A binder to this site on TonB, the energy transducer of Rubrivivax gelatinosus, must cover a surface of helix, strand and loop where nonpolar side chains lie among arginines, glutamates and exposed backbone. Burying the nonpolar groups also takes water away from their polar neighbors, which then need new partners. The binder here is a 125-residue nanobody. All structures are models, so every effect on binding described below is a prediction and not a measurement.

Target sequence: PVLGVQVDQAEVLHRPALTTSPPAPRSASPTIISARSCAPTREDYPPAAVRAEATGMTRVRFNVDASGRVSGSELVRSAGPSREHKLLDRIAMSKLSQCQFKPGTDEHGNPVGGQATVEYVWNLE

Starting nanobody: QVQLVESGGGSVQAGGSLRLSCAASGRTSSFNSMAWFRQAPGKERENVAVILINTPITYYAESVKGRFTISRDNAKNTVYLQMNSLKPEDTAVYYCAADSVYGFFTTDEEQFDYWGQGTQVTVSS

Residues are numbered sequentially along each chain, without an antibody numbering scheme. In the starting model, the nanobody's CDR3 runs along the target strand from E119 to V121 and reaches the helical residues A35, R36 and R42, while CDR2 meets target M57, V121, N123 and E125. All mutations are in the nanobody. Each variant is made from, and compared with, the best design so far, called the incumbent.

D99L, in CDR3, is favored by the calculation. Neither side chain keeps a lasting contact with the target, but the nanobody settles differently and its Y102 comes to rest against target Y120. The benefit is probably indirect, perhaps through the shape of the loop once the charge is gone. L99 is carried forward.

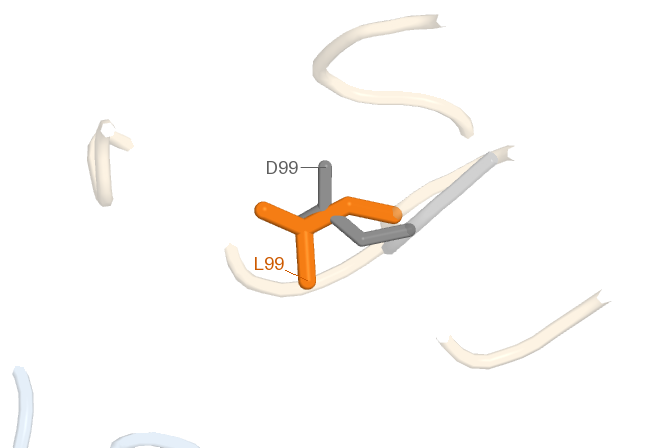
D99L, with no target residue near enough to draw; close-ups show the old side chain in gray, the new one in orange and target residues in blue. Dashes in these pictures mark polar contacts in a single prediction; the text follows the consensus of the predictions, so the two can differ.

The calculation strongly disfavors Y102L. The CDR3 tyrosine lies against target T41, R42 and Y120, and hydrogen-bonds to the backbone of target N123 and, through its own backbone, to Y120. Leucine retains only the T41 and R42 contacts, suggesting that a short, branched side chain fills this space less well than a flat ring.

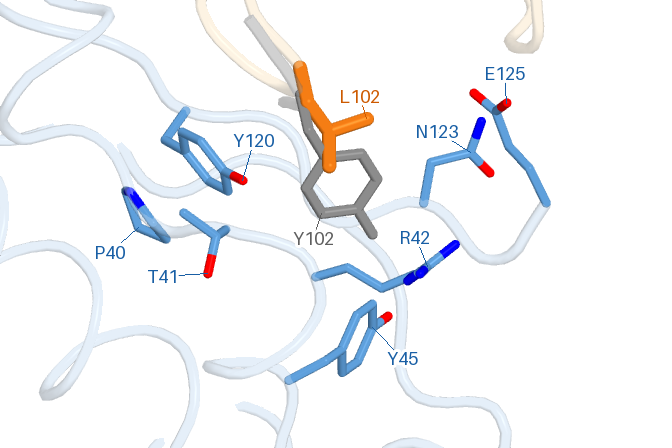
Y102L with target T41, R42, Y45, Y120 and N123.

Q111D is also heavily disfavored. In the incumbent, this CDR3 glutamine hydrogen-bonds to the backbone of target I32, I33 and A35; with aspartate, the complex cannot be modeled reliably. Aspartate is shorter and has no side-chain hydrogen to donate, so it is plausibly a poor partner for that backbone.

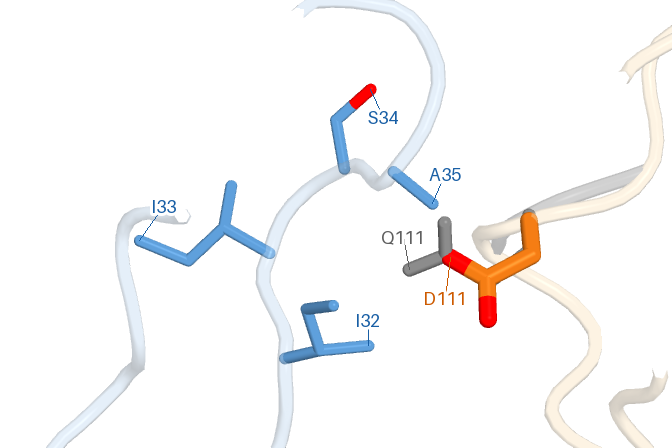
Q111D laid onto the incumbent's pose, beside target I32 through A35.

With Y102F, the calculation favors the variant. Phenylalanine keeps the contacts with target T41 and R42 and the backbone hydrogen bond to Y120. It gives up the bond to N123 and the packing against Y120, and meets target Y45 instead. The ring thus appears to matter more than the hydroxyl. F102 joins L99 in the incumbent.

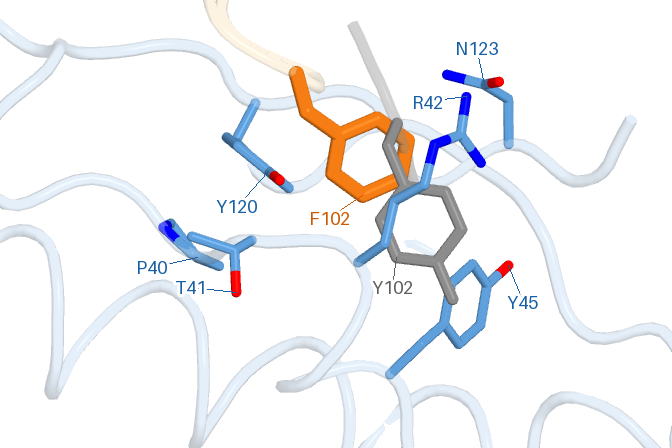
Y102F among target T41, R42, Y45, Y120 and N123.

Together, P56A, I57W, F104W and D113Q are strongly disfavored. In CDR2, position 56 stays off the target, and W57 adds target M57 to the existing V121 contact. In CDR3, W104 holds target I32 and A35 but loses V118, and Q113 only grazes target R36, where aspartate formed a salt bridge. The nanobody moves, and F102 trades target Y45 for Y120. Any of these changes could contribute, and none is isolated.

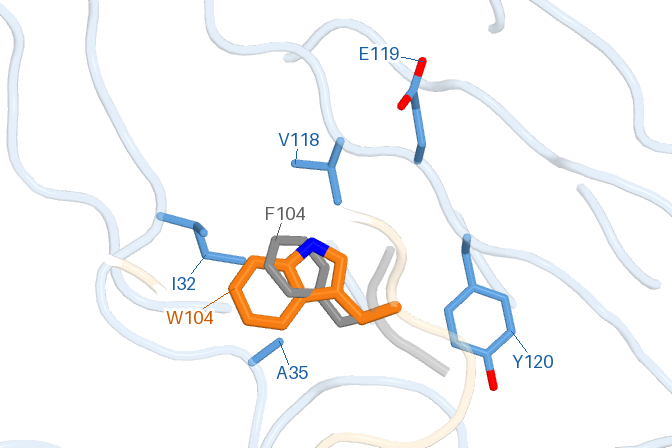
F104W near target I32, A35 and V118, with the old binder laid onto the new pose.

The calculation likewise disfavors N32W, L52W, F102L and F105L, combined, by a wide margin. In a repositioned complex, W32 of CDR1 reaches target V121, while W52 of CDR2 loses leucine's contact with that residue. L102 lets go of target T41 and Y45. L105 keeps its backbone pairing with target E119 and also touches V121. The weaker packing at 102 echoes Y102L, although the other mutations may share the cost.

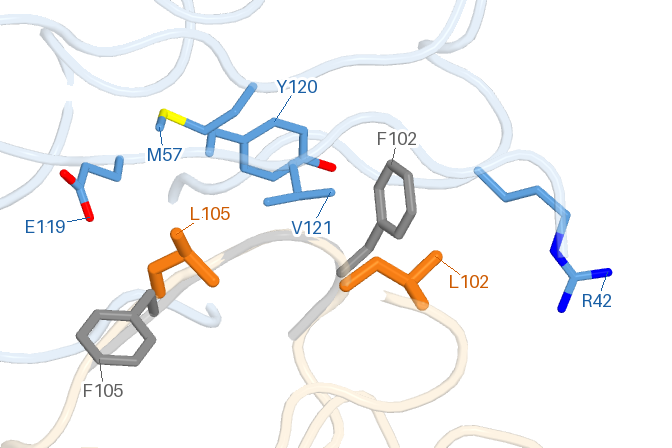
F102L and F105L near target R42, E119, Y120 and V121, with the old binder laid onto the new pose.

A variant carrying P56F, F102I, G103S and F104H is sharply disfavored, and its placement on the target is uncertain. In the incumbent, P56 makes no lasting contact, but F102 and F104 supply nonpolar packing and G103 pairs its backbone with target V121. Altering these adjacent residues at once may disrupt the center of the interface, though the responsible change cannot be identified.

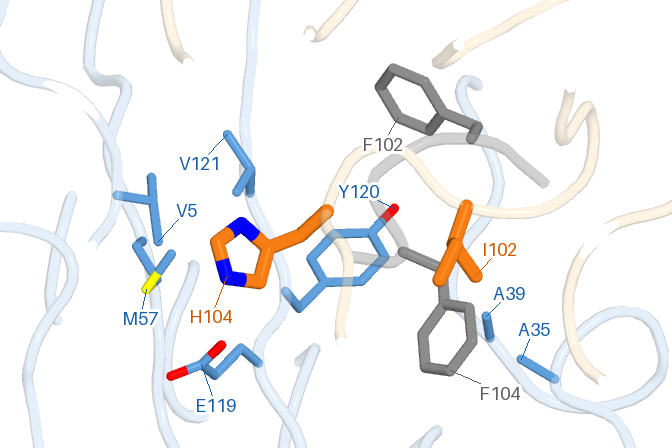
F104H and F102I laid onto the incumbent's pose, near target A35, E119, Y120 and V121.

T58A leaves the calculation essentially indifferent. This CDR2 threonine has no persistent partner, and alanine merely brushes target E11 as the nanobody shifts. The position seems peripheral, and the incumbent stands.

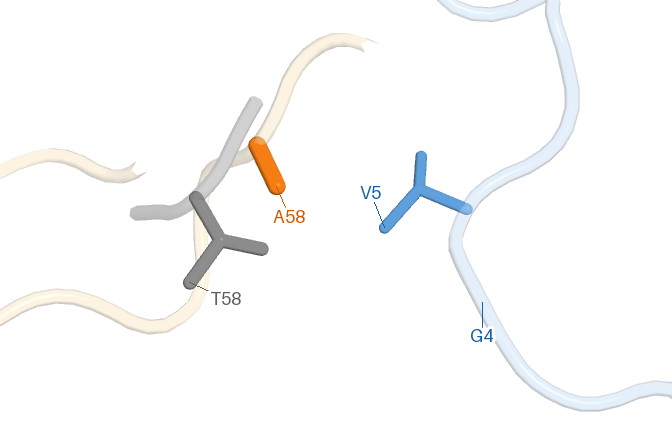
T58A with target G4 and V5.

The combination of N54G, T58V, Y59E and S100I is favored by the calculation. In CDR2, G54 gives up most of asparagine's contact with target E125, and positions 58 and 59 remain off the target. In CDR3, I100 replaces serine's hydrogen bond to target R36 with packing, which arginine's aliphatic stem can support. Nanobody F105 moves from the side of target E119 onto M57 and V121, and Q111 loses its bond to target I33. More nonpolar burial may explain the gain, but no single mutation can be credited. All four are carried forward.

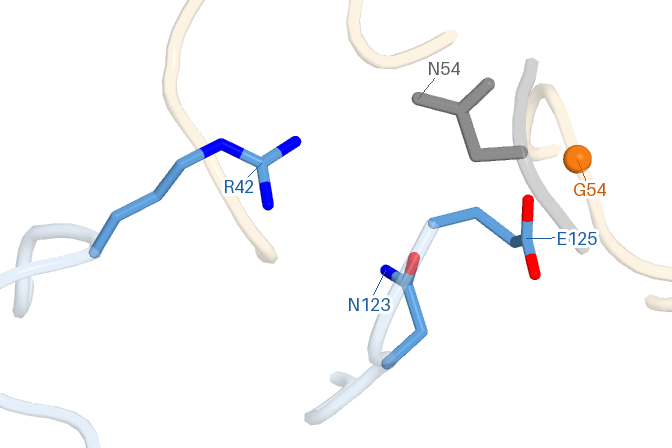
N54G near target R42, N123 and E125.

D108Y, in CDR3, is disfavored. Aspartate only skims target T31 and I32, whereas tyrosine lies against T31. However, the nanobody shifts and its Q111 no longer rests on target I32. The added contact may not repay the rearrangement.

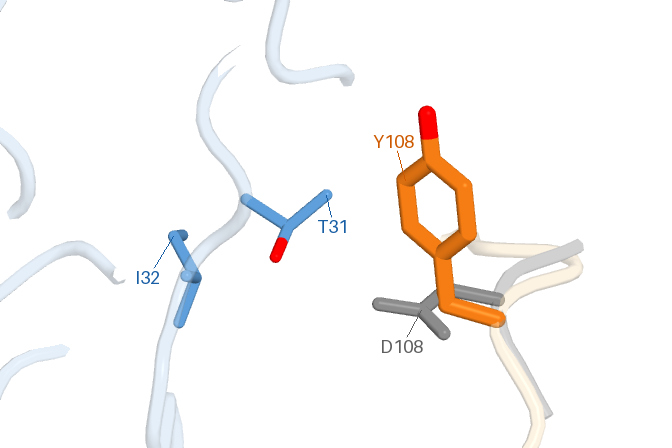
D108Y beside target T31 and I32.

When T55Q, G103I, F104W and F105L are introduced together, the calculation strongly disfavors the result and yields no dependable complex. In the incumbent, T55 contacts target N123, F104 covers target I32, A35 and V118, and G103 and F105 pair with the target strand. A branched side chain at 103 could obstruct that pairing, but this variant cannot separate it from the other changes.

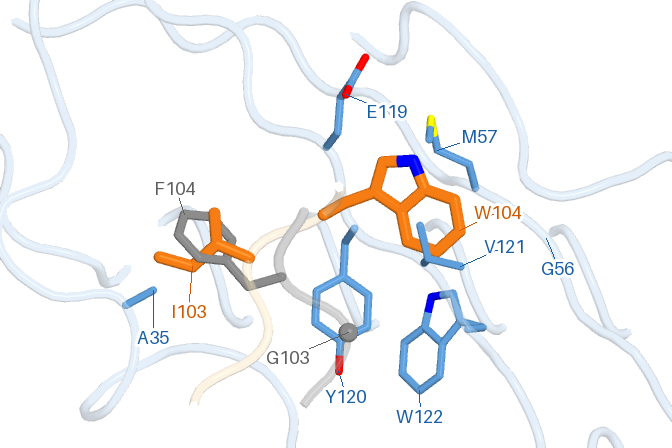
F104W and G103I laid onto the incumbent's pose, near target A35, E119, Y120 and V121.

G103Y alone is heavily disfavored, again without a trustworthy binding geometry. Glycine hydrogen-bonds backbone to backbone with target V121. Since the variants with serine and isoleucine here fare similarly, albeit alongside other mutations, the loop probably needs either glycine's lack of a side chain or its conformational freedom.

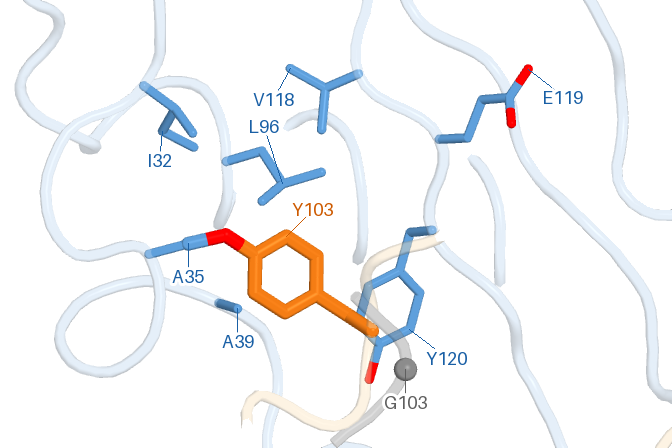
G103Y with target I32, A35, A39, V118 and Y120.

The calculation disfavors the reversion F102Y. Tyrosine regains the hydrogen bond to the backbone of target N123 and the packing against Y120, but loses Y45. Nanobody E59 also comes near the like-charged target E119. The preference for phenylalanine therefore holds in two backgrounds, suggesting that the extra hydrogen bond does not repay displacing the ring or desolvating the hydroxyl.

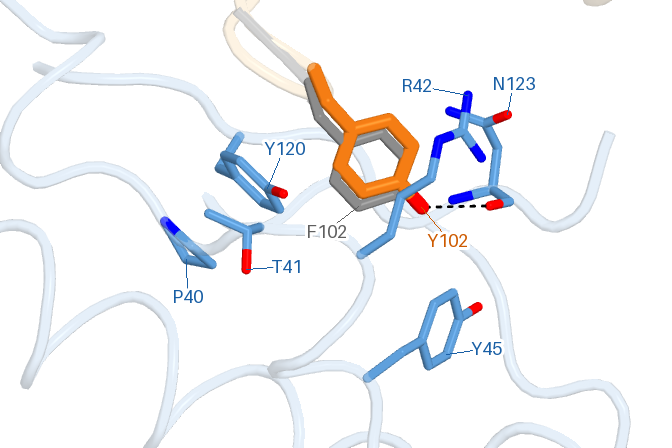
F102Y among target T41, R42, Y45, Y120 and N123.

Q111R is strongly disfavored, and the nanobody can no longer be placed with confidence. Glutamine at this stage lies against target I32 and bonds to its backbone. Arginine can donate hydrogen bonds, but it is longer and would bring positive charge toward target R36. Taken with Q111D, this points to a need for a neutral group of suitable reach.

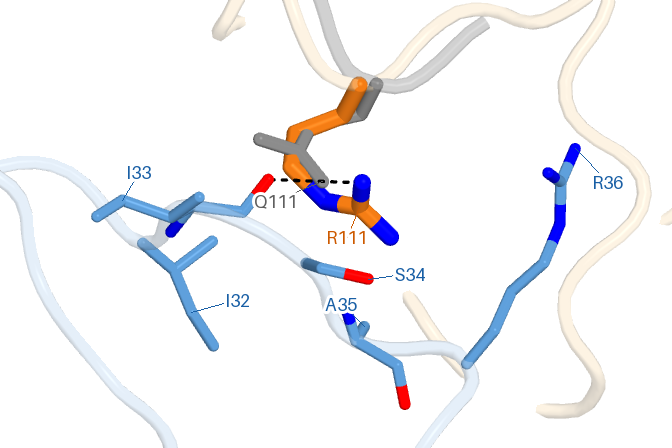
Q111R beside target I32 through R36.

For L52W on its own, the calculation is markedly unfavorable. Tryptophan still touches target V121, as leucine does, but nanobody F105 loses target M57 and V121, and Q111 loses its packing against target I32. The indole may crowd the junction of CDR2 and CDR3, which would also fit the earlier combination containing W52.

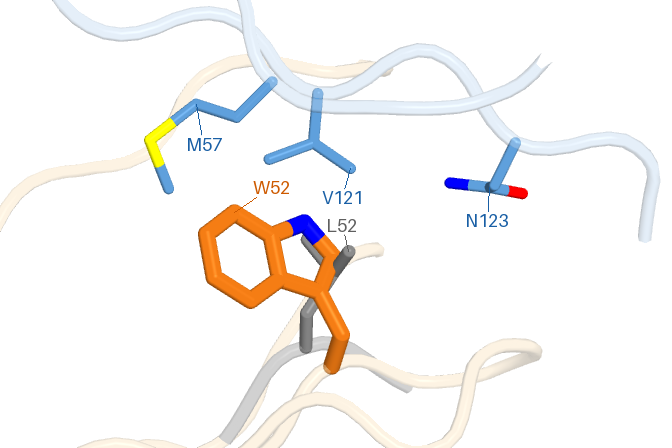
L52W with target M57, V121 and N123.

F105K is neither favored nor disfavored to any clear degree. Lysine preserves the backbone pairing with target E119 and the V121 contact, and exchanges target M57 for packing and a salt bridge with E119. Meanwhile, nanobody E59 approaches that same glutamate, and Q111 loses its packing against target I32. Gains and losses apparently cancel, and F105 is retained.

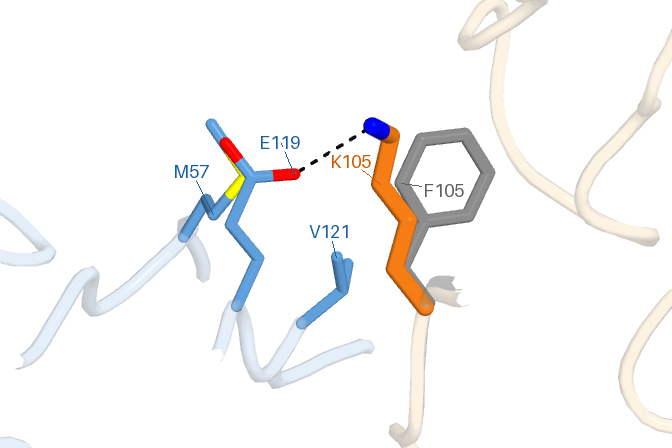
F105K with target M57, E119 and V121.

The best design overall carries N54G, T58V, Y59E, D99L, S100I and Y102F. The calculation favors it strongly over the starting nanobody, and its interface is modeled with confidence.

Final nanobody: QVQLVESGGGSVQAGGSLRLSCAASGRTSSFNSMAWFRQAPGKERENVAVILIGTPIVEYAESVKGRFTISRDNAKNTVYLQMNSLKPEDTAVYYCAALIVFGFFTTDEEQFDYWGQGTQVTVSS

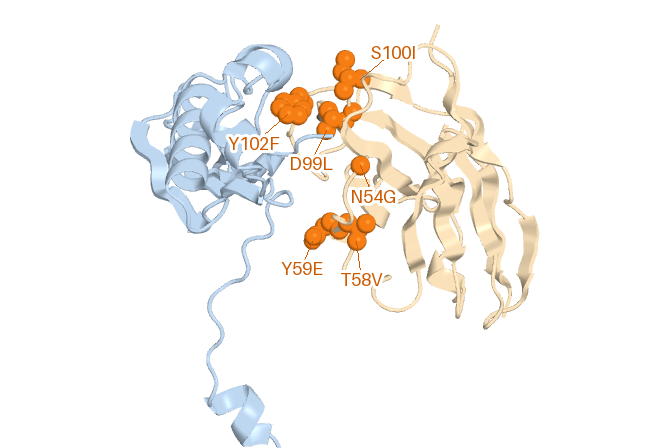
The final complex, with the target in pale blue, the nanobody in pale orange and side chains that differ from the start as orange spheres.

For this target, the predictions favor a CDR3 that pairs its backbone with the strand at E119 and V121 and sets nonpolar side chains around that pairing. Nanobody position 102 does best with an aromatic ring against target T41, R42 and Y45, preferably phenylalanine. Position 103 calls for glycine, and position 111 for glutamine, whose neutral amide engages the target backbone at I32. F104 covers target I32, A35 and V118, and I100 and V101 lie against target R36, although none of these is tested alone. Position 105 is more tolerant, accepting phenylalanine or lysine with its backbone bond intact. In CDR2, the aliphatic L52 and I57 meet target V121, and T55 meets target N123. Away from direct contact, leucine is preferred to aspartate at 99.

The predictions argue against adding a side chain at 103, leucine at 102, aspartate or arginine at 111, tryptophan at 52 and tyrosine at 108. An added hydrogen bond or salt bridge does not by itself improve predicted binding here, so each is best weighed against the packing it displaces.